User: The target is the bacterial sulfur carrier protein ThiS: MVCVKVNGRQETLPENYTITQLLSQKELDASYVVVQLNFEIIERSLLSETILNEGDQLEILKFLGGG

The starting nanobody, numbered sequentially along its chain, is: EVQLVESGGRLVRTGGSLRLSCAASGDTSNVFLVGWFRQAPGKEREVVAEIILKFNFAWHADFVKGRFTISRDNAKNTVYLQMNSLKPEDTAVYYCAAADDDEDDPEYTHWGQGTQVTVSS

Predicted complex (target, then binder):
Amino acid sequence: MVCVKVNGRQETLPENYTITQLLSQKELDASYVVVQLNFEIIERSLLSETILNEGDQLEILKFLGGG
Amino acid sequence: EVQLVESGGRLVRTGGSLRLSCAASGDTSNVFLVGWFRQAPGKEREVVAEIILKFNFAWHADFVKGRFTISRDNAKNTVYLQMNSLKPEDTAVYYCAAADDDEDDPEYTHWGQGTQVTVSS
Repeated sequence: MVCVKVNGRQETLPENYTITQLLSQKELDASYVVVQLNFEIIERSLLSETILNEGDQLEILKFLGGG
Repeated sequence: EVQLVESGGRLVRTGGSLRLSCAASGDTSNVFLVGWFRQAPGKEREVVAEIILKFNFAWHADFVKGRFTISRDNAKNTVYLQMNSLKPEDTAVYYCAAADDDEDDPEYTHWGQGTQVTVSS
């Protein structure tokens, strides 16, 4: 298990967990979110291969008008 | 309470340009997202562009891409919509709207009264 900070809150996640898996867990559509990992915006094409590690800081913000 | 006031709408010729302003007042501390919407007579209201304030990150609908640009002036608590290469199809009332950061289900809950844009052929 790894501990990460998501939108300012600590969360405990499985090892080798991807950003895509986290978005799916939260029922978020990757097409309408912006993800910042450790102060860098992660391109949508890279979300499924980006693994969350201990101490990572993640910000997930979503657009609303597309839904 | 958040209050939004649009301005800048007017009559312009096809091919012209116009900049709309959305001034926010009140307690904006929880606002995370601002959007521009439009509604033509007999049509449903549709989203034009949105900006995530924290990252200054914008999204634009495909039908305005390359022509319209949403931006903000954080110092003046104002969001803009720059409209270029205007077409008669862009004729509508334009609304700005804001969404608060709500853990459960954020929605656009703050709306301006709208500003009329008319594009003549």

Model: All structures and binding outcomes here come from computation, not from measurement.

User: The binder's Phe55, in CDR2, rests against target Gln36 and Leu61. What does Phe55 to Leu do?

Model: It is predicted to be neutral, and the starting design stays the running best. Leucine keeps target Leu61 and trades Gln36 for Val34, while binder Phe57 gains target Ile41. Another hydrophobic side chain apparently serves in this background.

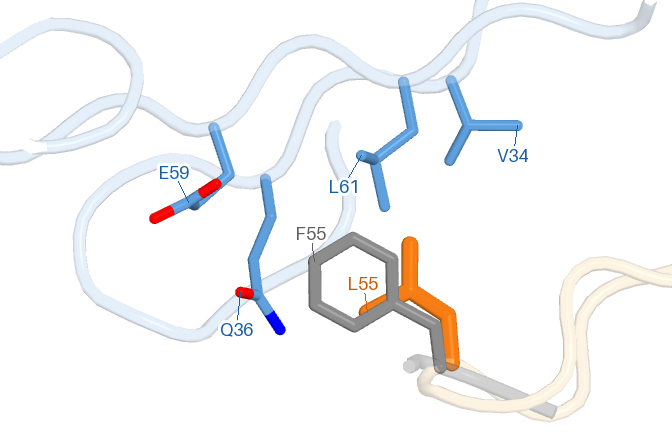
Phe55 to Leu, with the old side chain gray, the new one orange, and target Val34, Gln36, Glu59 and Leu61 blue. Here and below, any dashes link polar atoms that lie close in one sampled model; only those that persist from model to model count as bonds in the text.

User: In CDR2, Lys54 forms a salt bridge with target Glu59, and Ala58 grazes target Phe63. What about Lys54 to Arg with Ala58 to Pro?

Model: This variant ranks better and becomes the running best. Arginine keeps the salt bridge and also packs against Glu59, while proline still only grazes Phe63. The added packing or a stiffer backbone could help, but neither replacement is tested alone.

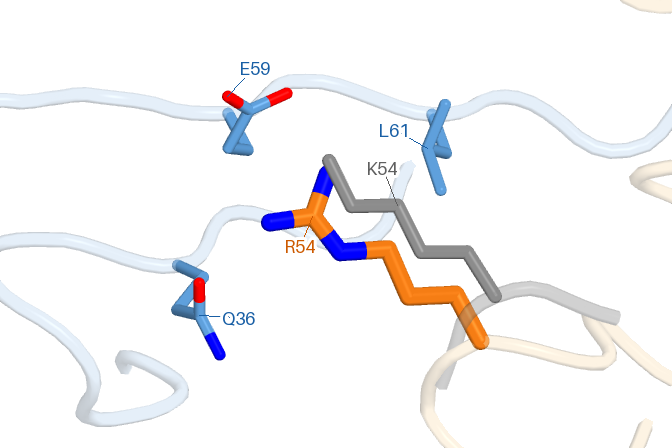
Lys54 to Arg beside target Gln36, Glu59 and Leu61.

User: Binder Phe32 brushes target Leu61, Lys62 and Leu64; Phe55 now covers target Val34, Gln36, Ile41 and Leu61; and Pro106 meets target Leu64. How do Phe32 to Thr, Phe55 to Asp and Pro106 to Asp fare together?

Model: Predicted binding is reduced, and no reliable pose emerges. Placing carboxylates against largely nonpolar surfaces is a plausible cost, though with all three CDRs changed, the blame cannot be assigned.

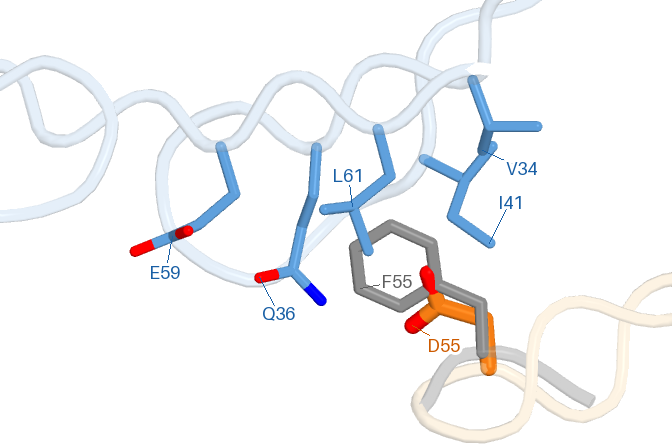
Phe55 to Asp, overlaid on the earlier pose, with target Val34, Gln36, Ile41 and Leu61.

User: Phe57 in CDR2 lies against target Val34 and Phe63. What happens with Phe57 to Asp?

Model: It ranks worse. Aspartate keeps Val34 and makes a salt bridge with target Arg44, but loses Phe63. The new ion pair apparently does not make up for putting a short, acidic side chain beside this hydrophobic patch.

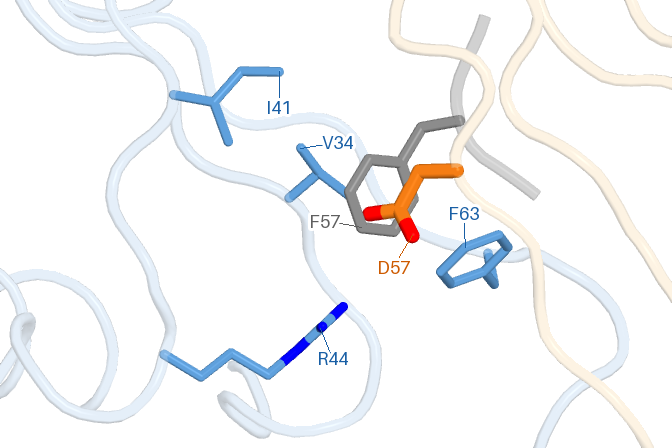
Phe57 to Asp among target Val34, Ile41, Arg44 and Phe63.

User: Binder Glu50 contacts target Phe63 and Gly65 and hydrogen-bonds to the backbone of Leu64, Gly65 and Gly66. Trp59, also in CDR2, touches target Phe63 and Gly66. What of Glu50 to Tyr with Trp59 to Tyr?

Model: The pair is predicted to be severely damaging, with no trustworthy placement of the binder. A carboxylate can accept hydrogen bonds from several backbone amides, which bulky tyrosine probably cannot reproduce. The smaller ring at position 59 may also cost packing.

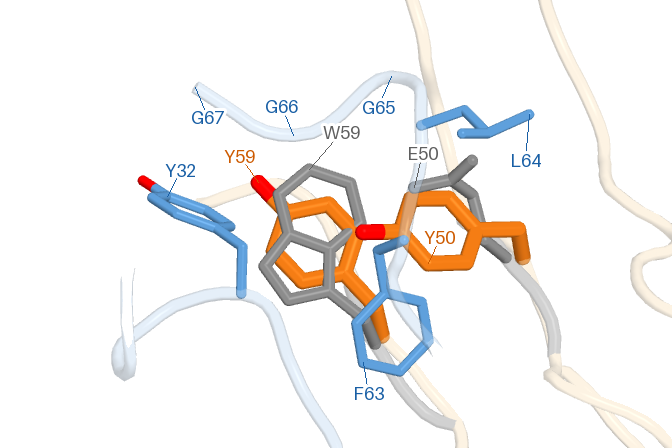
Glu50 to Tyr and Trp59 to Tyr, overlaid on the earlier pose, with target Tyr32 and Phe63 through Gly67.

User: Suppose Glu50 to Tyr comes instead with Ile52 to Glu. Ile52, in CDR2, sits against target Val34, Leu61 and Phe63.

Model: That variant ranks far worse, and its pose is uncertain. Besides the likely loss of Glu50's hydrogen bonds, it would push a charge into a hydrophobic cluster. Either could be responsible.

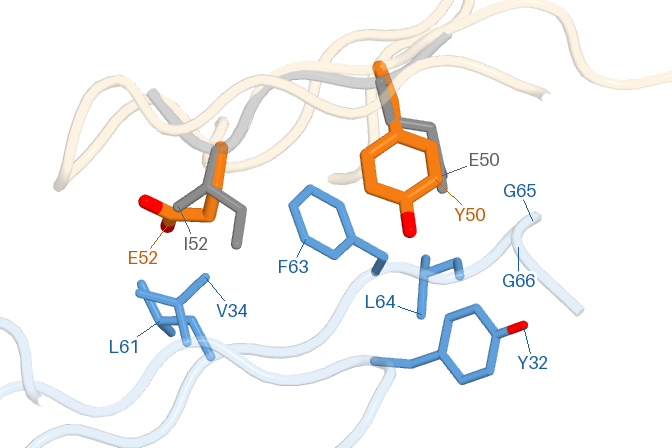
Glu50 to Tyr and Ile52 to Glu, overlaid on the earlier pose, with target Val34, Leu61 and Phe63 through Gly66.

User: And Glu50 to Ser with Phe55 to Asn? The old residues hold the target's tail backbone and the patch around its Leu61, respectively.

Model: Predicted binding is greatly reduced, and the complex cannot be modelled with confidence. Serine is probably too short to span glutamate's hydrogen bonds, and asparagine offers little nonpolar surface, so both parts of the interface may suffer.

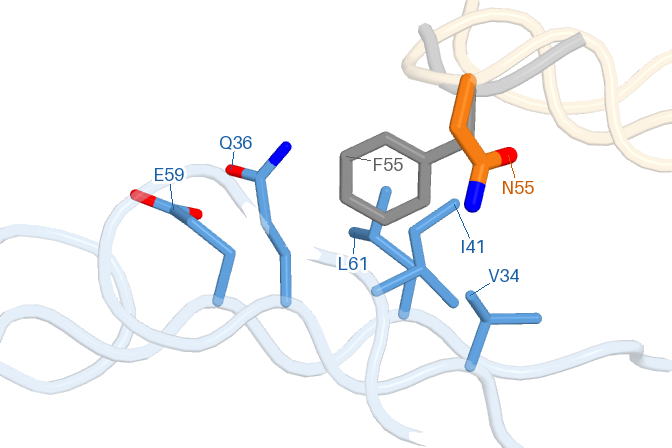
Phe55 to Asn, overlaid on the earlier pose, with target Val34, Gln36, Ile41 and Leu61.

User: Binder Arg54 pairs with target Glu59, Phe57 touches target Val34 and Phe63, and Pro106 touches target Leu64. What about Arg54 to Lys, Phe57 to Lys and Pro106 to Ser?

Model: Together they are predicted to be advantageous, giving a new running best that retains Pro58. Lys54 keeps both the packing and the salt bridge with Glu59, Lys57 keeps only Val34, and Ser106 still meets Leu64. Binder Val47, Glu50 and Phe55 gain packing against target Gly66, Leu64 and Glu59, respectively.

The interface may settle more snugly, though no single replacement can be credited. Position 57 evidently can do without a ring, and lysine's long hydrocarbon stem may suit it better than aspartate does.

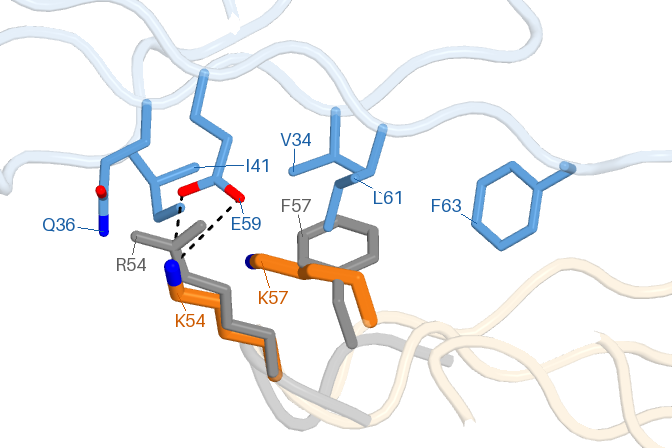
Arg54 to Lys and Phe57 to Lys near target Val34, Ile41, Glu59 and Phe63.

User: Leu33 in CDR1 contacts target Phe63 and Leu64, Ile51 in CDR2 skims Phe63, and binder Phe55 covers the Leu61 patch. How do Leu33 to Phe, Ile51 to Pro and Phe55 to Tyr do?

Model: They rank far worse and yield no dependable pose. Proline removes a backbone hydrogen-bond donor and might distort the strand carrying binder Glu50 and Ile52, although the two larger side chains could also contribute.

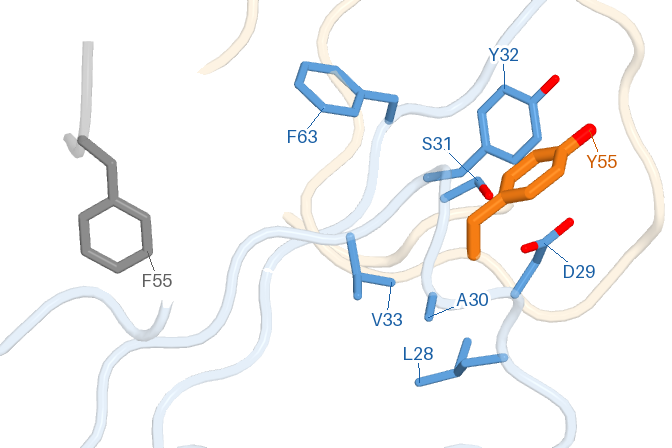
Phe55 to Tyr, overlaid on the earlier pose, with target Leu28 through Val33 and Phe63.

User: Asp104 in CDR3 has no steady target contact, while Phe55 spans target Val34, Gln36, Ile41, Glu59 and Leu61. What follows from Phe55 to Lys with Asp104 to Trp?

Model: The combination is predicted to be strongly deleterious. No convincing pose remains to show new contacts. Losing the ring's broad packing is a likely cause, but tryptophan might also reshape CDR3.

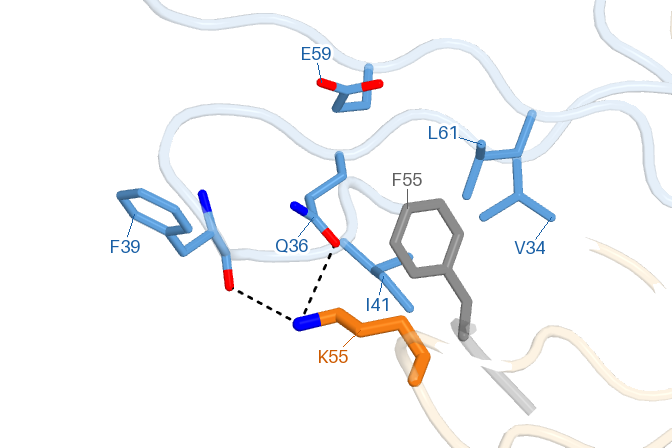
Phe55 to Lys with target Val34, Gln36, Phe39, Ile41, Glu59 and Leu61.

User: What about Ile52 to Val alone, where isoleucine meets target Val34, Leu61 and Phe63?

Model: Predicted binding is sharply reduced, and the binder has no well-defined placement. Valine is also hydrophobic and branched, just one carbon smaller. This suggests that the site needs isoleucine's reach as well as its nonpolar character.

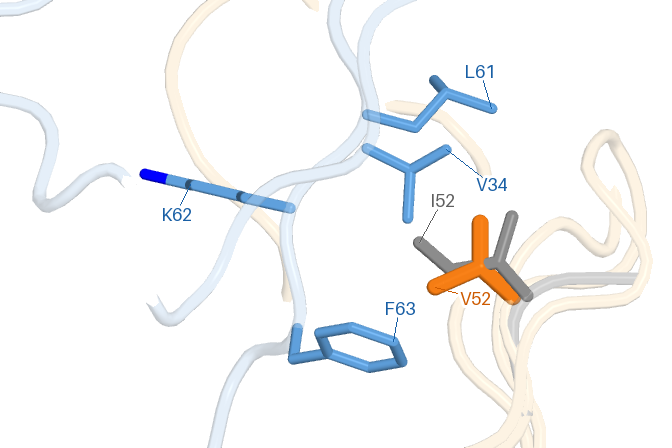
Ile52 to Val, overlaid on the earlier pose, with target Val34, Leu61, Lys62 and Phe63.

User: Phe32 in CDR1 now only brushes target Lys62, and Ser106 in CDR3 touches target Leu64. How about Phe32 to Ser with Ser106 to Arg?

Model: This ranks far worse, without a credible pose. Arginine may crowd Leu64, or the ring at position 32 may support the binder's own loop. Its faint target contact alone would not explain such a drop.

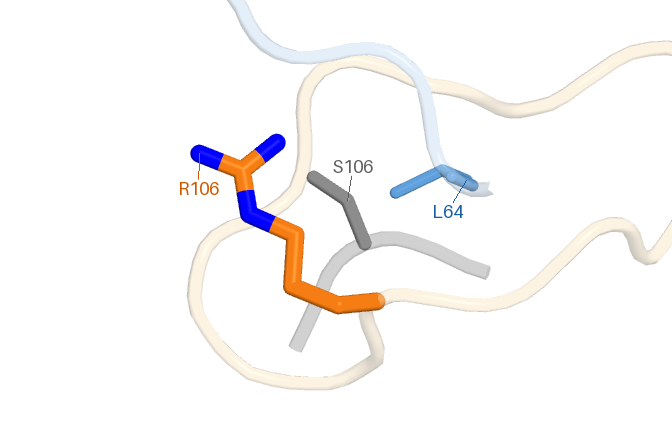
Ser106 to Arg, overlaid on the earlier pose, beside target Leu64.

User: Binder Leu33 nestles against target Phe63 and Leu64. What does Leu33 to Asp do?

Model: It is predicted to be highly damaging, leaving the binding geometry unresolved. Aspartate would have to shed water to lie against these nonpolar side chains, probably with no compensating partner for its charge.

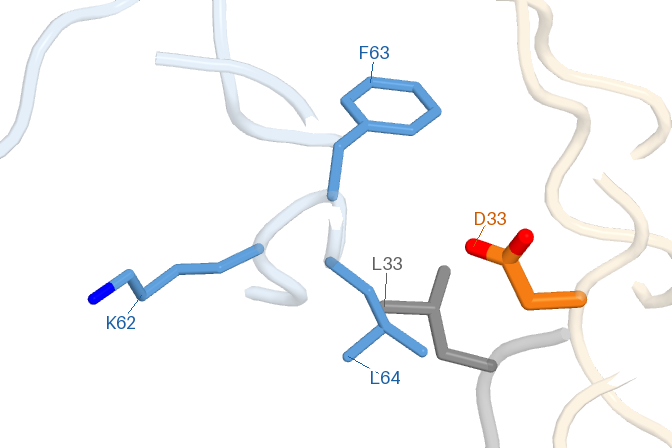
Leu33 to Asp with target Lys62, Phe63 and Leu64.

User: Binder Phe32 lightly touches target Lys62, as CDR3's Ala99 and Glu103 do target Leu64 and Arg9, respectively. What of Phe32 to Tyr, Ala99 to Tyr and Glu103 to Gln?

Model: The variant ranks worse. Binder Tyr32 packs against target Leu61 and hydrogen-bonds to the Lys62 backbone, Tyr99 meets target Leu64, and Trp59 gains target Gly65. However, Gln103 has no steady contact, and binder Glu50 and Phe55 lose target Phe63 and Glu59, respectively. Bulk at position 99 or the missing charge at 103 may outweigh the gains.

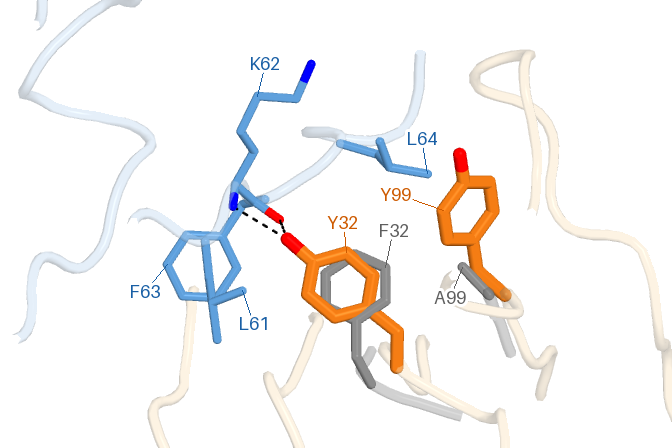
Phe32 to Tyr and Ala99 to Tyr along target Leu61 through Leu64.

User: And Leu33 to Phe by itself, where leucine touches target Phe63 and Leu64?

Model: Predicted binding is reduced. Phenylalanine keeps only Leu64. Binder Lys57 gains a salt bridge with target Glu43, but Lys54 loses its bridge to target Glu59, and Ile52 and Phe55 lose target Leu61 and Val34, respectively. The larger ring seems to shift CDR2 out of its close fit.

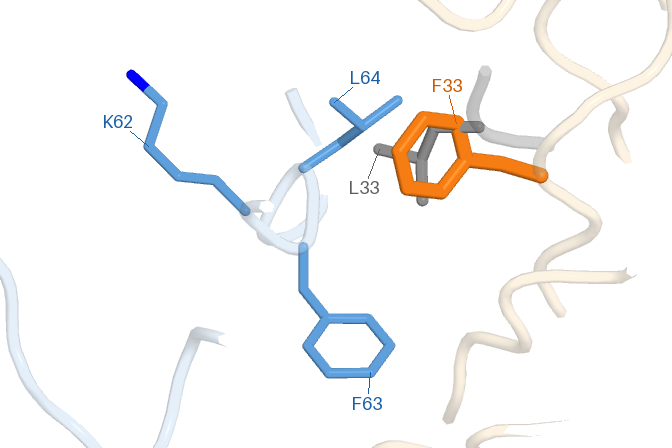
Leu33 to Phe with target Lys62, Phe63 and Leu64.

User: What does Phe32 to Tyr do alone, given that the old ring just grazes target Lys62?

Model: It is predicted to be beneficial and is carried into the running best. The tyrosine lies against target Leu61 and hydrogen-bonds to the backbone of Lys62. Its hydroxyl probably anchors a ring that was loosely engaged. This also points to the replacements at 99, 103 or both as the problem in the earlier combination.

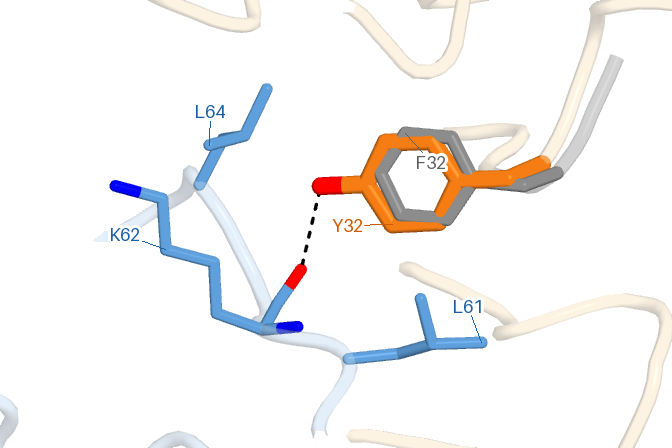
Phe32 to Tyr beside target Leu61, Lys62 and Leu64.

User: Binder Glu103 now packs against target Arg9 and forms a salt bridge with it, and Phe55 still covers the Leu61 patch. What about Phe55 to Leu with Glu103 to Val?

Model: The pair ranks far worse. Leu55 reaches only target Val34 and Leu61, and Val103 touches Arg9 without a salt bridge. Binder Lys54 shifts its packing from target Glu59 to Leu61, while binder Tyr32 and Glu50 lose packing against target Leu61 and Leu64, respectively. Since Leu55 is tolerated in the starting design, the lost charge is a suspect, but the ring may matter more in this background.

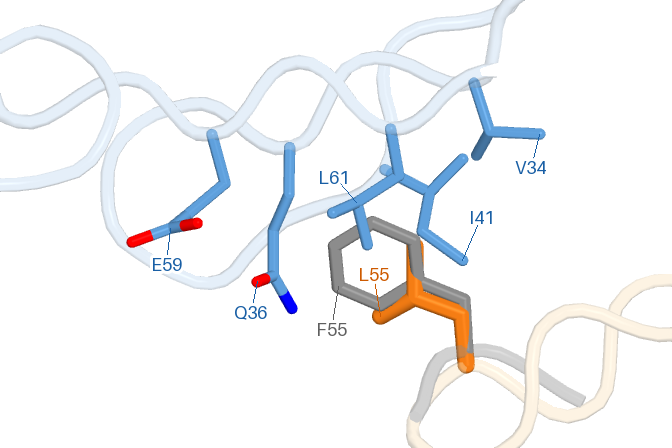
Phe55 to Leu with target Val34, Gln36, Ile41, Glu59 and Leu61.

User: How does Phe55 to Lys fare alone, replacing the ring that touches target Val34, Gln36, Ile41, Glu59 and Leu61?

Model: It is predicted to be strongly deleterious. Lysine hydrogen-bonds to Gln36 and keeps Leu61 but gives up the rest, and neighboring binder Lys54 loses both its packing and its salt bridge with target Glu59. A polar contact seems a poor exchange for broad hydrophobic coverage.

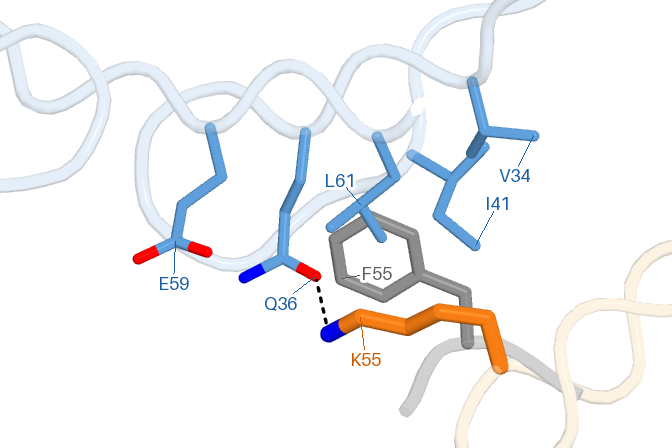
Phe55 to Lys with target Val34, Gln36, Ile41, Glu59 and Leu61.

User: Which design ranks best overall?

Model: The one carrying Phe32 to Tyr, Phe57 to Lys, Ala58 to Pro and Pro106 to Ser. It ranks far better than the start, with moderate confidence in its predicted interface.

Its sequence is: EVQLVESGGRLVRTGGSLRLSCAASGDTSNVYLVGWFRQAPGKEREVVAEIILKFNKPWHADFVKGRFTISRDNAKNTVYLQMNSLKPEDTAVYYCAAADDDEDDSEYTHWGQGTQVTVSS

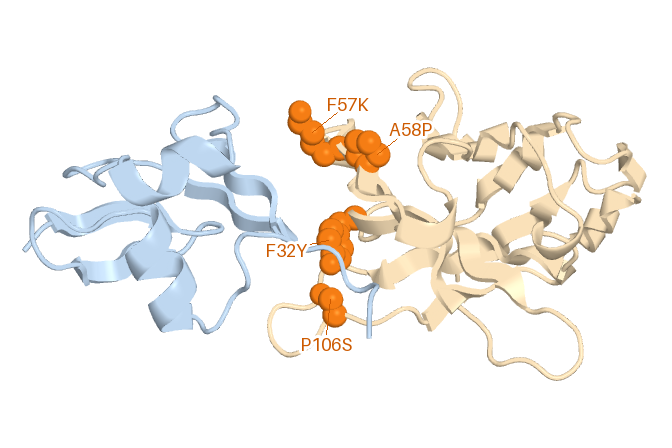
The whole final complex, with the target pale blue, the binder pale orange, and side chains that differ from the start as orange spheres.

User: What does this target want from a binder?

Model: The predictions favor closely fitted hydrophobic side chains over target Val34, Leu61, Phe63 and Leu64: leucine at binder position 33, isoleucine at 52 and phenylalanine at 55, with Trp59 and Tyr108 alongside. Around them, they favor Tyr32 and probably Glu50 for hydrogen bonds to the target backbone, a positive residue at 54 for target Glu59, and probably glutamate at 103 for target Arg9. Binder Lys57, Pro58 and Ser106 are supported only as parts of combinations.

They disfavor aspartate at 33 or 57, lysine at 55, and even modest size changes such as phenylalanine at 33 or valine at 52. Every variant that replaces Glu50 or Glu103 also ranks worse, though always with other replacements present. A new salt bridge or hydrogen bond looks most useful when it leaves the hydrophobic packing intact.